Engineer: The target is a head-tail connector protein from Hymenobacter, possibly just one domain of it: MPLPITLADAKAQCRIPDRDTAEDALLQSYLVVAGAVFEKLSKRSFDATGDEALTAGELAIAGQWLLLMVAHLYDTRQPVITDVRAVSVEVPKTLDFLMDLIRVPSL

The starting binder is a nanobody of 116 residues: QVQLVESGGGLVRTGGSLRLSCAASGSSLIIYYMKWYRQAPGLQREWIATIRFDGKIKYASSVEGRFTGSRENEETVYLYLNNLEPEDTAVYYCEVGYYGSPESYWGQGTQVTVSS

Predicted starting complex, target first:
């Protein structure tokens, strides 16, 4: 499964009108960064298959996490960094509760 | 409109090799993954390989060591099929997934036939 949000969803979260495409490339870069940070923190990936795939419920939570993370990057005008080894982006602690729902379940 | 075209299939003898290619076009979105699958007649579609945006490649255990994926550029990937056996006869499909879209897209497939 690709990422569970659209570029249009990300624009809506950032209060950018659909017709305004001036920052589409920037937002797409923030989606890449947000996706990379999600995978690092959760130890999960959206491209996983079989038993390792995120469930529909987990995808909904991950989608919300991604939207909030993209909005954070947009609000702080973070530099675009595409090297996955060099991704060092401050994650707001208010997102921890969503991440905790997706990370390895506690039994 | 996203278009995904597989090519490079054909008829080869047992022990032969082929290079399949998959080319995506028609989107301004960044590719998250391109995946290879195959489907033999009467069987379920089988995942073979995933080529990720970061260049990492994952393989199904059934083909690891014989098949090699690679990324030519942002929109084109290859699958090198080596030491082919009759059991590898199938239609080979490519799937592309994008950042900023929950939908994935499929090609029409390319036939690989391995004769004894």
């Amino acid at each position: 499964m690709p990422l569970p949000i659209t570029l249009a969803d990300a624009k809506a979260q950032c209060r950018i009108p659909d017709r305004d495409t001036a920052e589409d490339a920037l937002l797409q870069s923030y989606l890449v960064v947000a996706g990379a940070v999600f995978e690092k923190l959760s130890k999960r990936s959206f491209d996983a298959t079989g038993d390792e795939a995120l469930t529909a419920g987990e995808l909904a939570i991950a989608g919300q996490w991604l939207l909030l993370m993209v909005a954070h990057l947009y609000d702080t005008r973070q530099p675009v960094i595409t090297d996955v080894r060099a991704v060092s982006v401050e994650v707001p602690k208010t997102l921890d509760f969503l991440m905790d729902l997706i990370r390895v379940p506690s039994l | 409109q996203v278009q995904l075209v597989e090519s490079g299939g054909g008829l080869v003898r047992t022990g032969g090799s082929l290079r399949l290619s998959c080319a995506a076009s028609g989107s301004s979105l960044i590719i998250y993954y391109m995946k290879w699958y195959r489907q033999a007649p009467g069987l379920q579609r089988e995942w073979i390989a995933t080529i990720r945006f970061d260049g990492k490649i994952k393989y199904a255990s059934s083909v690891e060591g014989r098949f090699t994926g690679s990324r030519e550029n942002e929109e084109t990937v290859y699958l090198y099929l080596n030491n082919l056996e009759p059991e590898d006869t199938a239609v080979y499909y490519c799937e592309v997934g994008y950042y900023g879209s929950p939908e994935s897209y499929w090609g029409q497939g390319t036939q690989v036939t391995v004769s004894s």

How does it sit?

Analyst: The structures, and every verdict on whether binding rises, falls or holds, come from computation rather than measurement. Numbering is sequential along each chain, with no antibody scheme. The binder's CDR1 and CDR2 meet the target's acidic Glu39 and Asp47, while CDR3 lies along its N-terminal stretch. CDR1 and CDR3 also reach a helix bearing the target's Gln28 and Val32. This design is our reference until a variant beats it.

Engineer: What does changing the binder's tyrosine 32 to lysine do?

Analyst: It is predicted to destabilize the complex severely. In CDR1, Tyr32 rests against the target's Leu3, Phe46 and Asp47, and hydrogen bonds to Glu39 and the Phe46 backbone. With lysine, no reliable pose emerges. A positive charge near acidic residues apparently cannot substitute for a ring that combines packing with hydrogen bonding.

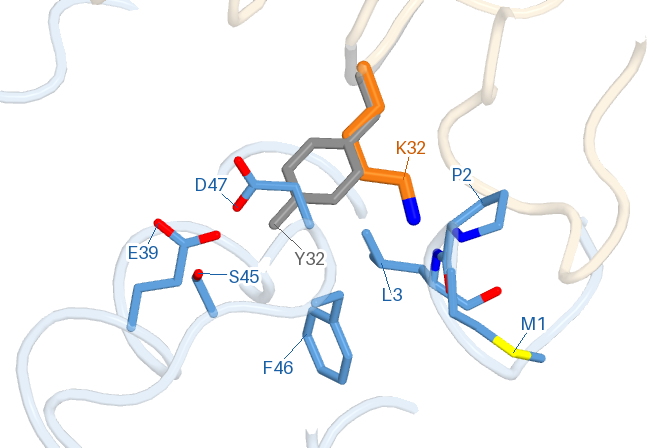
Tyrosine 32 to lysine, overlaid on the reference pose near the target's Leu3, Glu39, Phe46 and Asp47, with the old side chain gray, the new one orange and target residues blue. Each close-up shows one of several predicted models, with close polar atoms joined by dashes; only those that persist from model to model count as bonds in the text.

Engineer: And its neighbor, tyrosine 33 to lysine?

Analyst: The modelled interaction gets much weaker. This CDR1 ring covers the target's Met1, Pro2 and Asp47, and the lysine variant cannot be placed with confidence. Aromatic rings stack well against proline, which a flexible, charged chain probably cannot mimic.

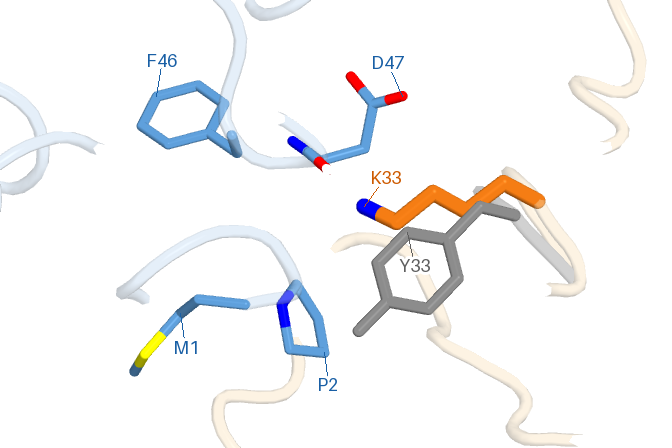
Tyrosine 33 to lysine, overlaid on the reference pose beside the target's Met1, Pro2 and Asp47.

Engineer: In CDR2, what about arginine 52 to leucine?

Analyst: That is expected to hurt badly. Arg52 forms salt bridges with the target's Glu39 and Asp47, whereas leucine merely touches Asp47. The binder's Tyr32 also loses several contacts, and its Asp54 ends up near the like-charged Glu39. Arginine seems to balance this acidic patch and steady its neighbors.

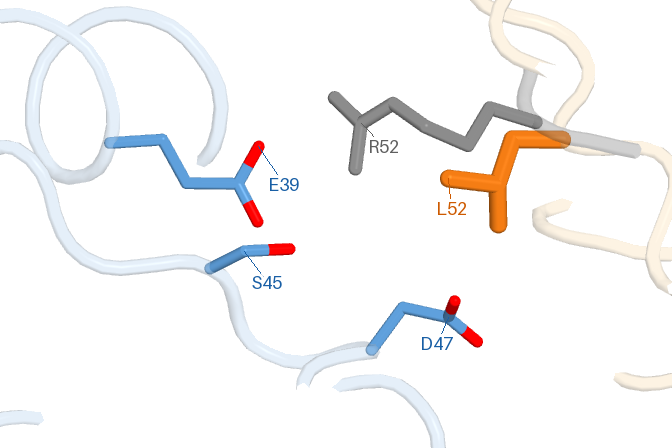
Arginine 52 to leucine, with the target's Glu39, Ser45 and Asp47.

Engineer: How does aspartate 54 to tyrosine fare?

Analyst: It is predicted to impair binding. Asp54, in CDR2, has no steady target contact. Tyrosine adds a hydrogen bond to the target's Glu39, while the binder's Tyr32 loses touch with Asp47. That exchange doesn't clearly explain the result, but a new hydrogen bond is no guarantee of a gain.

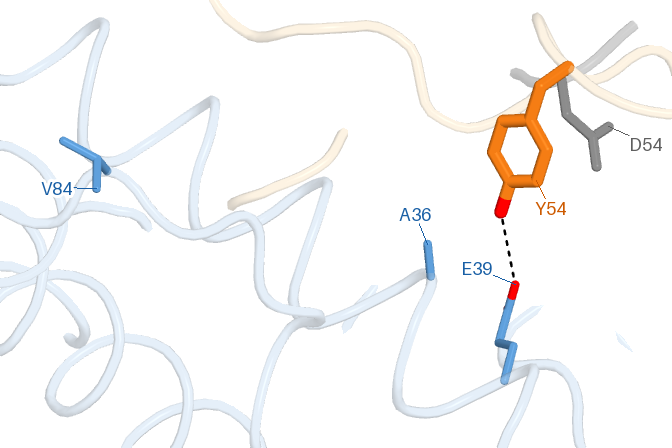
Aspartate 54 to tyrosine, with the target's Ala36, Glu39 and Val84.

Engineer: Suppose phenylalanine 53 to isoleucine comes with tyrosine 99 to aspartate?

Analyst: Together they are predicted to destabilize the complex greatly. In the reference, CDR2's Phe53 touches the target's Val84, while CDR3's Tyr99 lies against Leu3 and Val32 and bonds through its backbone to Gln28. The variant has no dependable pose. A charge on that nonpolar patch could be costly, but the replacements can't be judged separately.

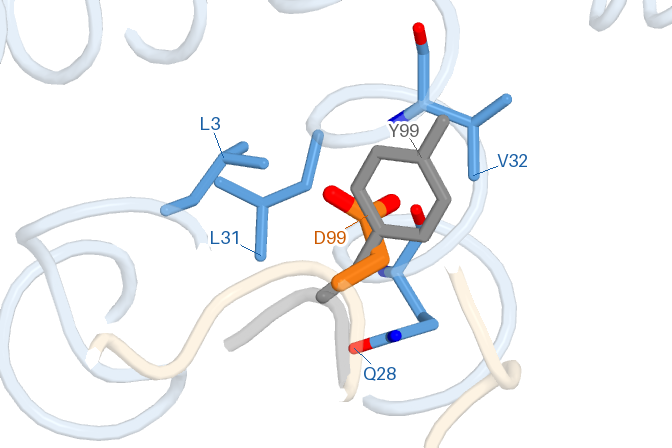
Tyrosine 99 to aspartate, overlaid on the reference pose near the target's Leu3, Gln28, Leu31 and Val32.

Engineer: And arginine 52 to alanine with tyrosine 99 to arginine?

Analyst: The modelled interaction becomes far weaker, and the binder's position is uncertain. Alanine cannot make the salt bridges, and the new arginine would bring charge to the target's Leu3 and Val32. Either could be responsible.

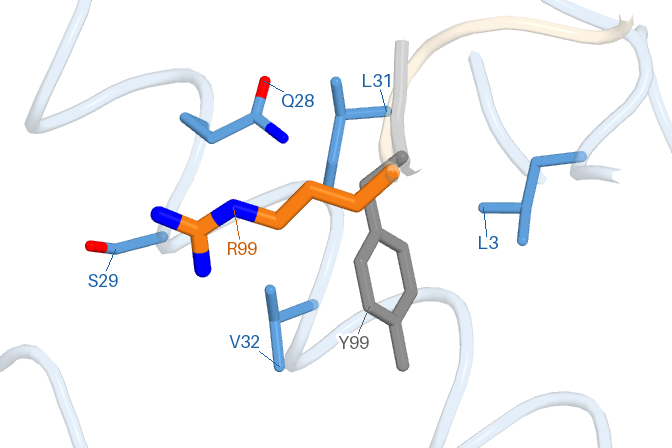
Tyrosine 99 to arginine, overlaid on the reference pose near the target's Leu3, Gln28, Leu31 and Val32.

Engineer: What about tyrosine 32 to asparagine plus serine 104 to leucine?

Analyst: This pair is expected to hurt a great deal, leaving no trustworthy pose. Asparagine can hydrogen bond but lacks tyrosine's reach and broad face. In CDR3, Ser104 originally touches the target's Pro2. Losing the ring may be enough, though leucine's share is unknown.

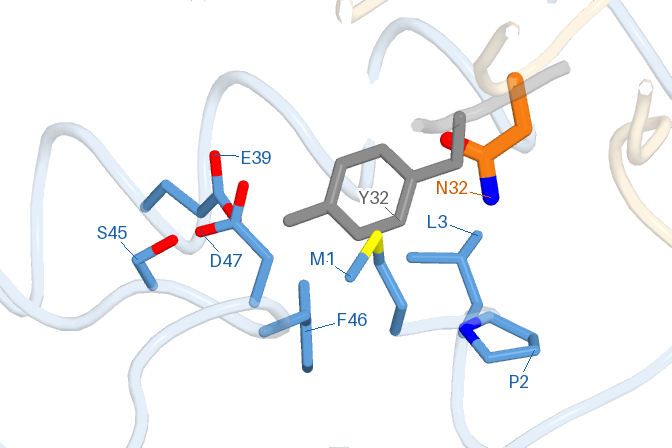
Tyrosine 32 to asparagine, with the target's Leu3, Glu39, Phe46 and Asp47.

Engineer: What happens with arginine 52 to tryptophan?

Analyst: The replacement is predicted to impair binding sharply, and no convincing arrangement appears. Tryptophan offers bulk and a hydrogen bond donor, but no charge for the target's Glu39 and Asp47, so size alone seems insufficient.

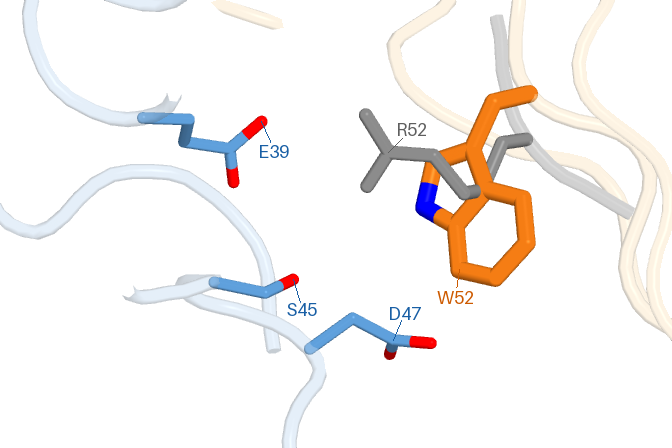
Arginine 52 to tryptophan, with the target's Glu39, Ser45 and Asp47.

Engineer: How about leucine 29 to asparagine together with lysine 56 to glutamate?

Analyst: They are predicted to improve binding. Leu29, in CDR1, only leans against the target's Gln28; asparagine keeps that contact and adds a hydrogen bond, as paired amides can. Position 56, in CDR2, has no steady target contact before or after. The new bond is a plausible cause, but neither replacement is isolated. Both carry forward in the new reference.

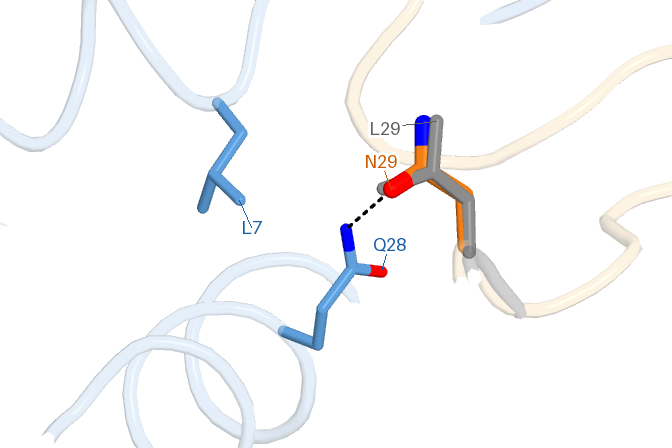
Leucine 29 to asparagine, with the target's Leu7 and Gln28.

Engineer: On that background, arginine 52 to glycine?

Analyst: It is predicted to destabilize the complex heavily. The side chain linking the target's Glu39 and Asp47 is gone entirely, and the pose is unresolved. Glycine may also loosen CDR2.

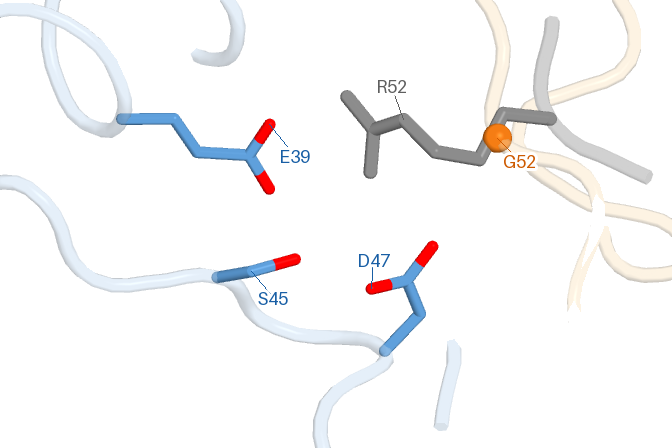
Arginine 52 to glycine, with the target's Glu39, Ser45 and Asp47.

Engineer: And glycine 100 to glutamate?

Analyst: The modelled interaction gets far weaker. Gly100, in CDR3, makes a backbone-to-backbone hydrogen bond with the target's Leu7; with glutamate, no pose is credible. Such close approach may leave little room for a side chain, or require a bend that glycine adopts most easily.

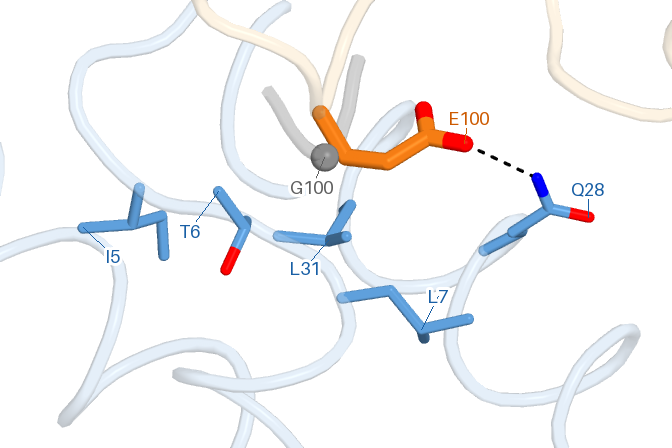
Glycine 100 to glutamate, with the target's Ile5, Thr6, Leu7 and Gln28.

Engineer: What does tyrosine 33 to tryptophan give?

Analyst: It is expected to hurt. Tryptophan keeps contact with the target's Pro2 and Asp47 but loses Met1, and the binder's Ile30 gives up a backbone hydrogen bond to Gln28. The setback is smaller than with lysine, suggesting that a ring suits this spot but the larger one fits less well.

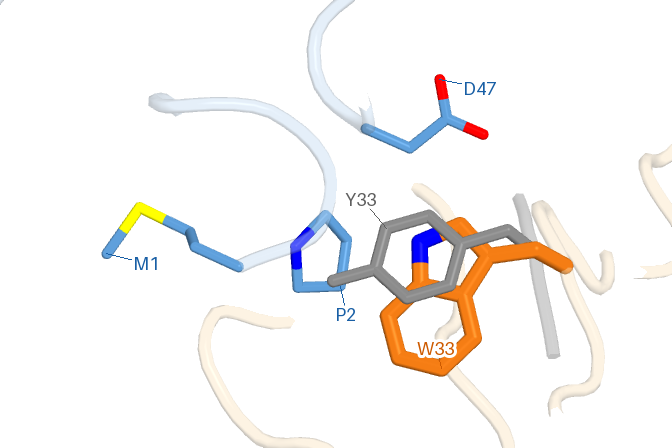
Tyrosine 33 to tryptophan, with the target's Met1, Pro2 and Asp47.

Engineer: And tyrosine 99 to phenylalanine?

Analyst: This is predicted to stabilize the complex. Both rings sit against the target's Leu3, Leu31 and Val32, a nonpolar patch where the hydroxyl is probably a liability. The binder's Phe53 also gains contact with Val32 and Ala36, although its Asp54 comes near the like-charged Glu39. Phe99 joins the reference.

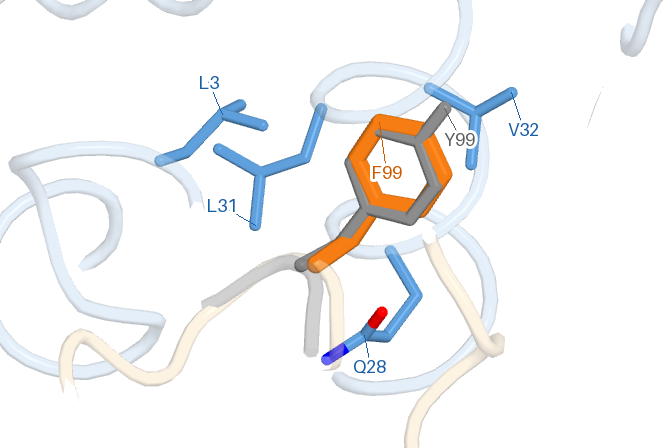
Tyrosine 99 to phenylalanine, with the target's Leu3, Gln28, Leu31 and Val32.

Engineer: What about tyrosine 98 to phenylalanine with glycine 100 to tyrosine?

Analyst: The combination is predicted to impair binding severely. CDR3's position 98 only grazes the target's N-terminus either way. Tyr100 meets the target's Gln28 and Val32, but the backbone bond to Leu7 disappears and the binder shifts. Its Tyr32 and Phe53 gain contacts, while its Asn29 and Ile30 lose their hydrogen bonds to Gln28. Crowding at position 100 would fit the glutamate result, though this pair doesn't isolate it.

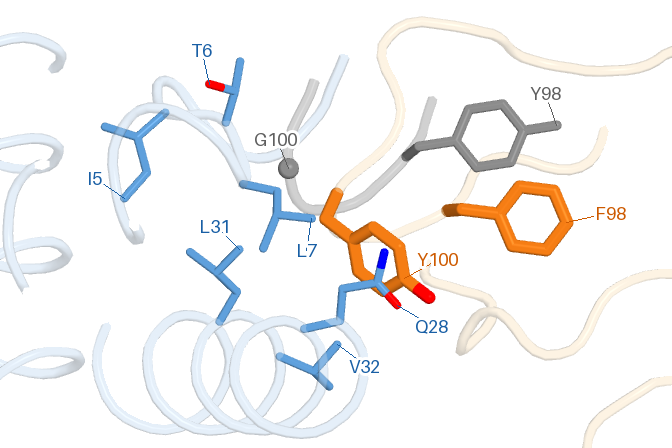
Glycine 100 to tyrosine and tyrosine 98 to phenylalanine, with the target's Leu7, Gln28 and Val32.

Engineer: How does arginine 52 to methionine do?

Analyst: It is expected to hurt greatly, with no well-defined pose. Methionine is long and flexible like arginine but neutral, which again points to charge pairing with the target's Glu39 and Asp47.

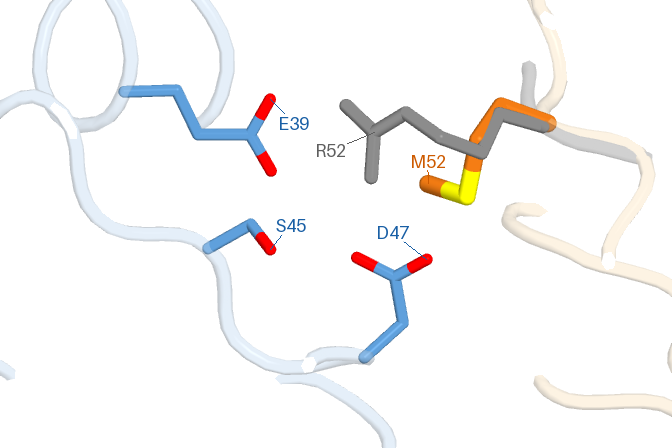
Arginine 52 to methionine, overlaid on the reference pose near the target's Glu39, Ser45 and Asp47.

Engineer: And tyrosine 32 to glutamate?

Analyst: The modelled interaction weakens drastically, and the binder finds no settled position. Glutamate removes the ring that now lies against the target's Pro2, Leu3, Glu39 and Phe46, and brings negative charge to an acidic patch. Since lysine also fares poorly, losing tyrosine's shape and bonding is the likely common cause.

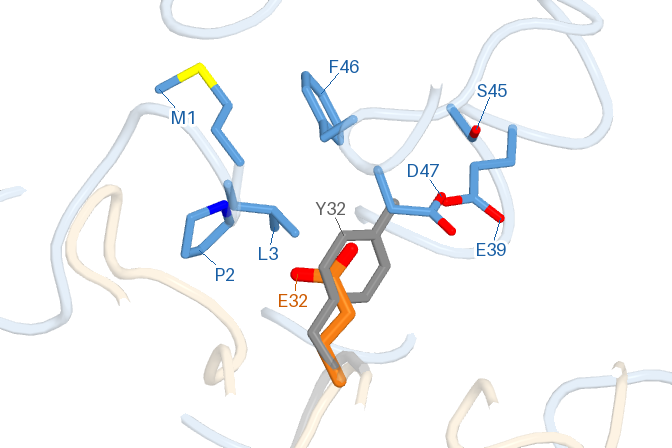
Tyrosine 32 to glutamate, overlaid on the reference pose near the target's Pro2, Leu3, Glu39 and Phe46.

Engineer: What about tyrosine 33 to glutamate?

Analyst: It is predicted to destabilize the complex substantially. Packing against the target's Met1, Pro2 and Asp47 gives way to a negative charge beside Asp47, which presumably repels it. The binder's Ile30 and Lys35 lose hydrogen bonds, and its Tyr32 leaves Phe46. New contacts from Tyr32 to Asp47 and from the Phe99 backbone to Gln28 apparently don't compensate.

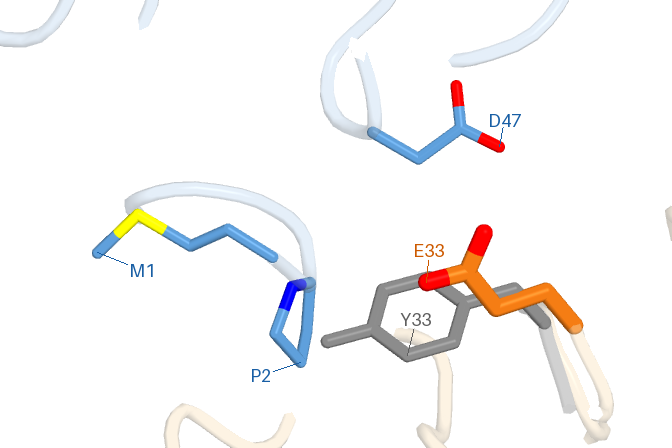
Tyrosine 33 to glutamate, with the target's Met1, Pro2 and Asp47.

Engineer: And proline 102 to leucine?

Analyst: The modelled interaction gets stronger. In CDR3, proline touches only the target's Thr6, whereas leucine extends across Pro4, Ile5 and Thr6. The binder's Phe99 gains a backbone hydrogen bond to Gln28, while its Ser104 loses Pro2. Broader nonpolar coverage probably outweighs that loss, and Leu102 is kept.

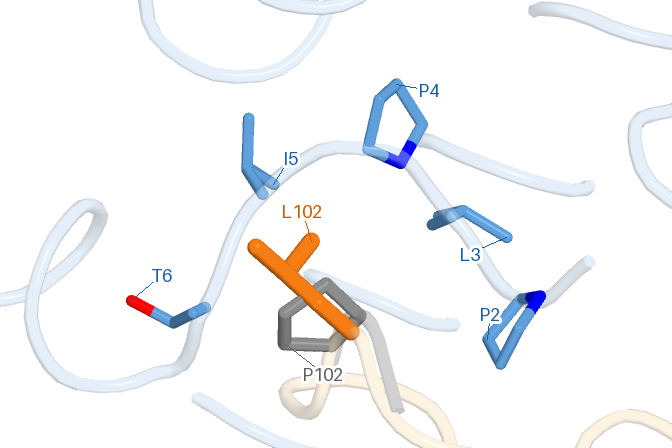
Proline 102 to leucine, with the target's Pro4, Ile5 and Thr6.

Engineer: Which design comes out best overall?

Analyst: The one carrying Asn29, Glu56, Phe99 and Leu102. It has a confidently modelled interface and is predicted to bind far better than the start: QVQLVESGGGLVRTGGSLRLSCAASGSSNIIYYMKWYRQAPGLQREWIATIRFDGEIKYASSVEGRFTGSRENEETVYLYLNNLEPEDTAVYYCEVGYFGSLESYWGQGTQVTVSS

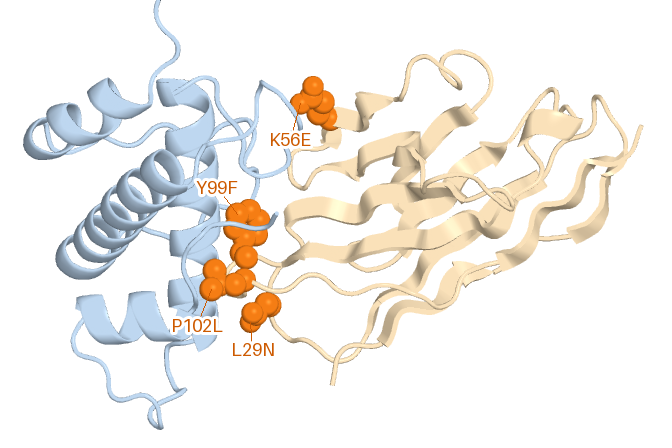
The final complex, with the target pale blue, the binder pale orange and side chains that differ from the start as orange spheres.

Engineer: So what does this target want from a binder?

Analyst: The predictions favor arginine at binder position 52, pairing with the target's Glu39 and Asp47, and tyrosines at 32 and 33, spanning that acidic patch and the N-terminus. The binder's Lys58 and Lys35 also engage Asp47, though neither is varied here.

On the target's nonpolar surfaces, they favor phenylalanine at binder position 99 against Leu3, Leu31 and Val32, with Phe53 nearby, and leucine at 102 along Pro4 to Thr6. Glycine at 100 preserves the backbone bond to the target's Leu7. Asparagine at 29 appears to suit its Gln28, although that gain comes jointly with Glu56.

They argue against neutral residues at 52, charge in place of either CDR1 tyrosine, extra bulk at 33, 54 or 100, and probably charge at 99. New contacts are expected to help most when the existing network survives.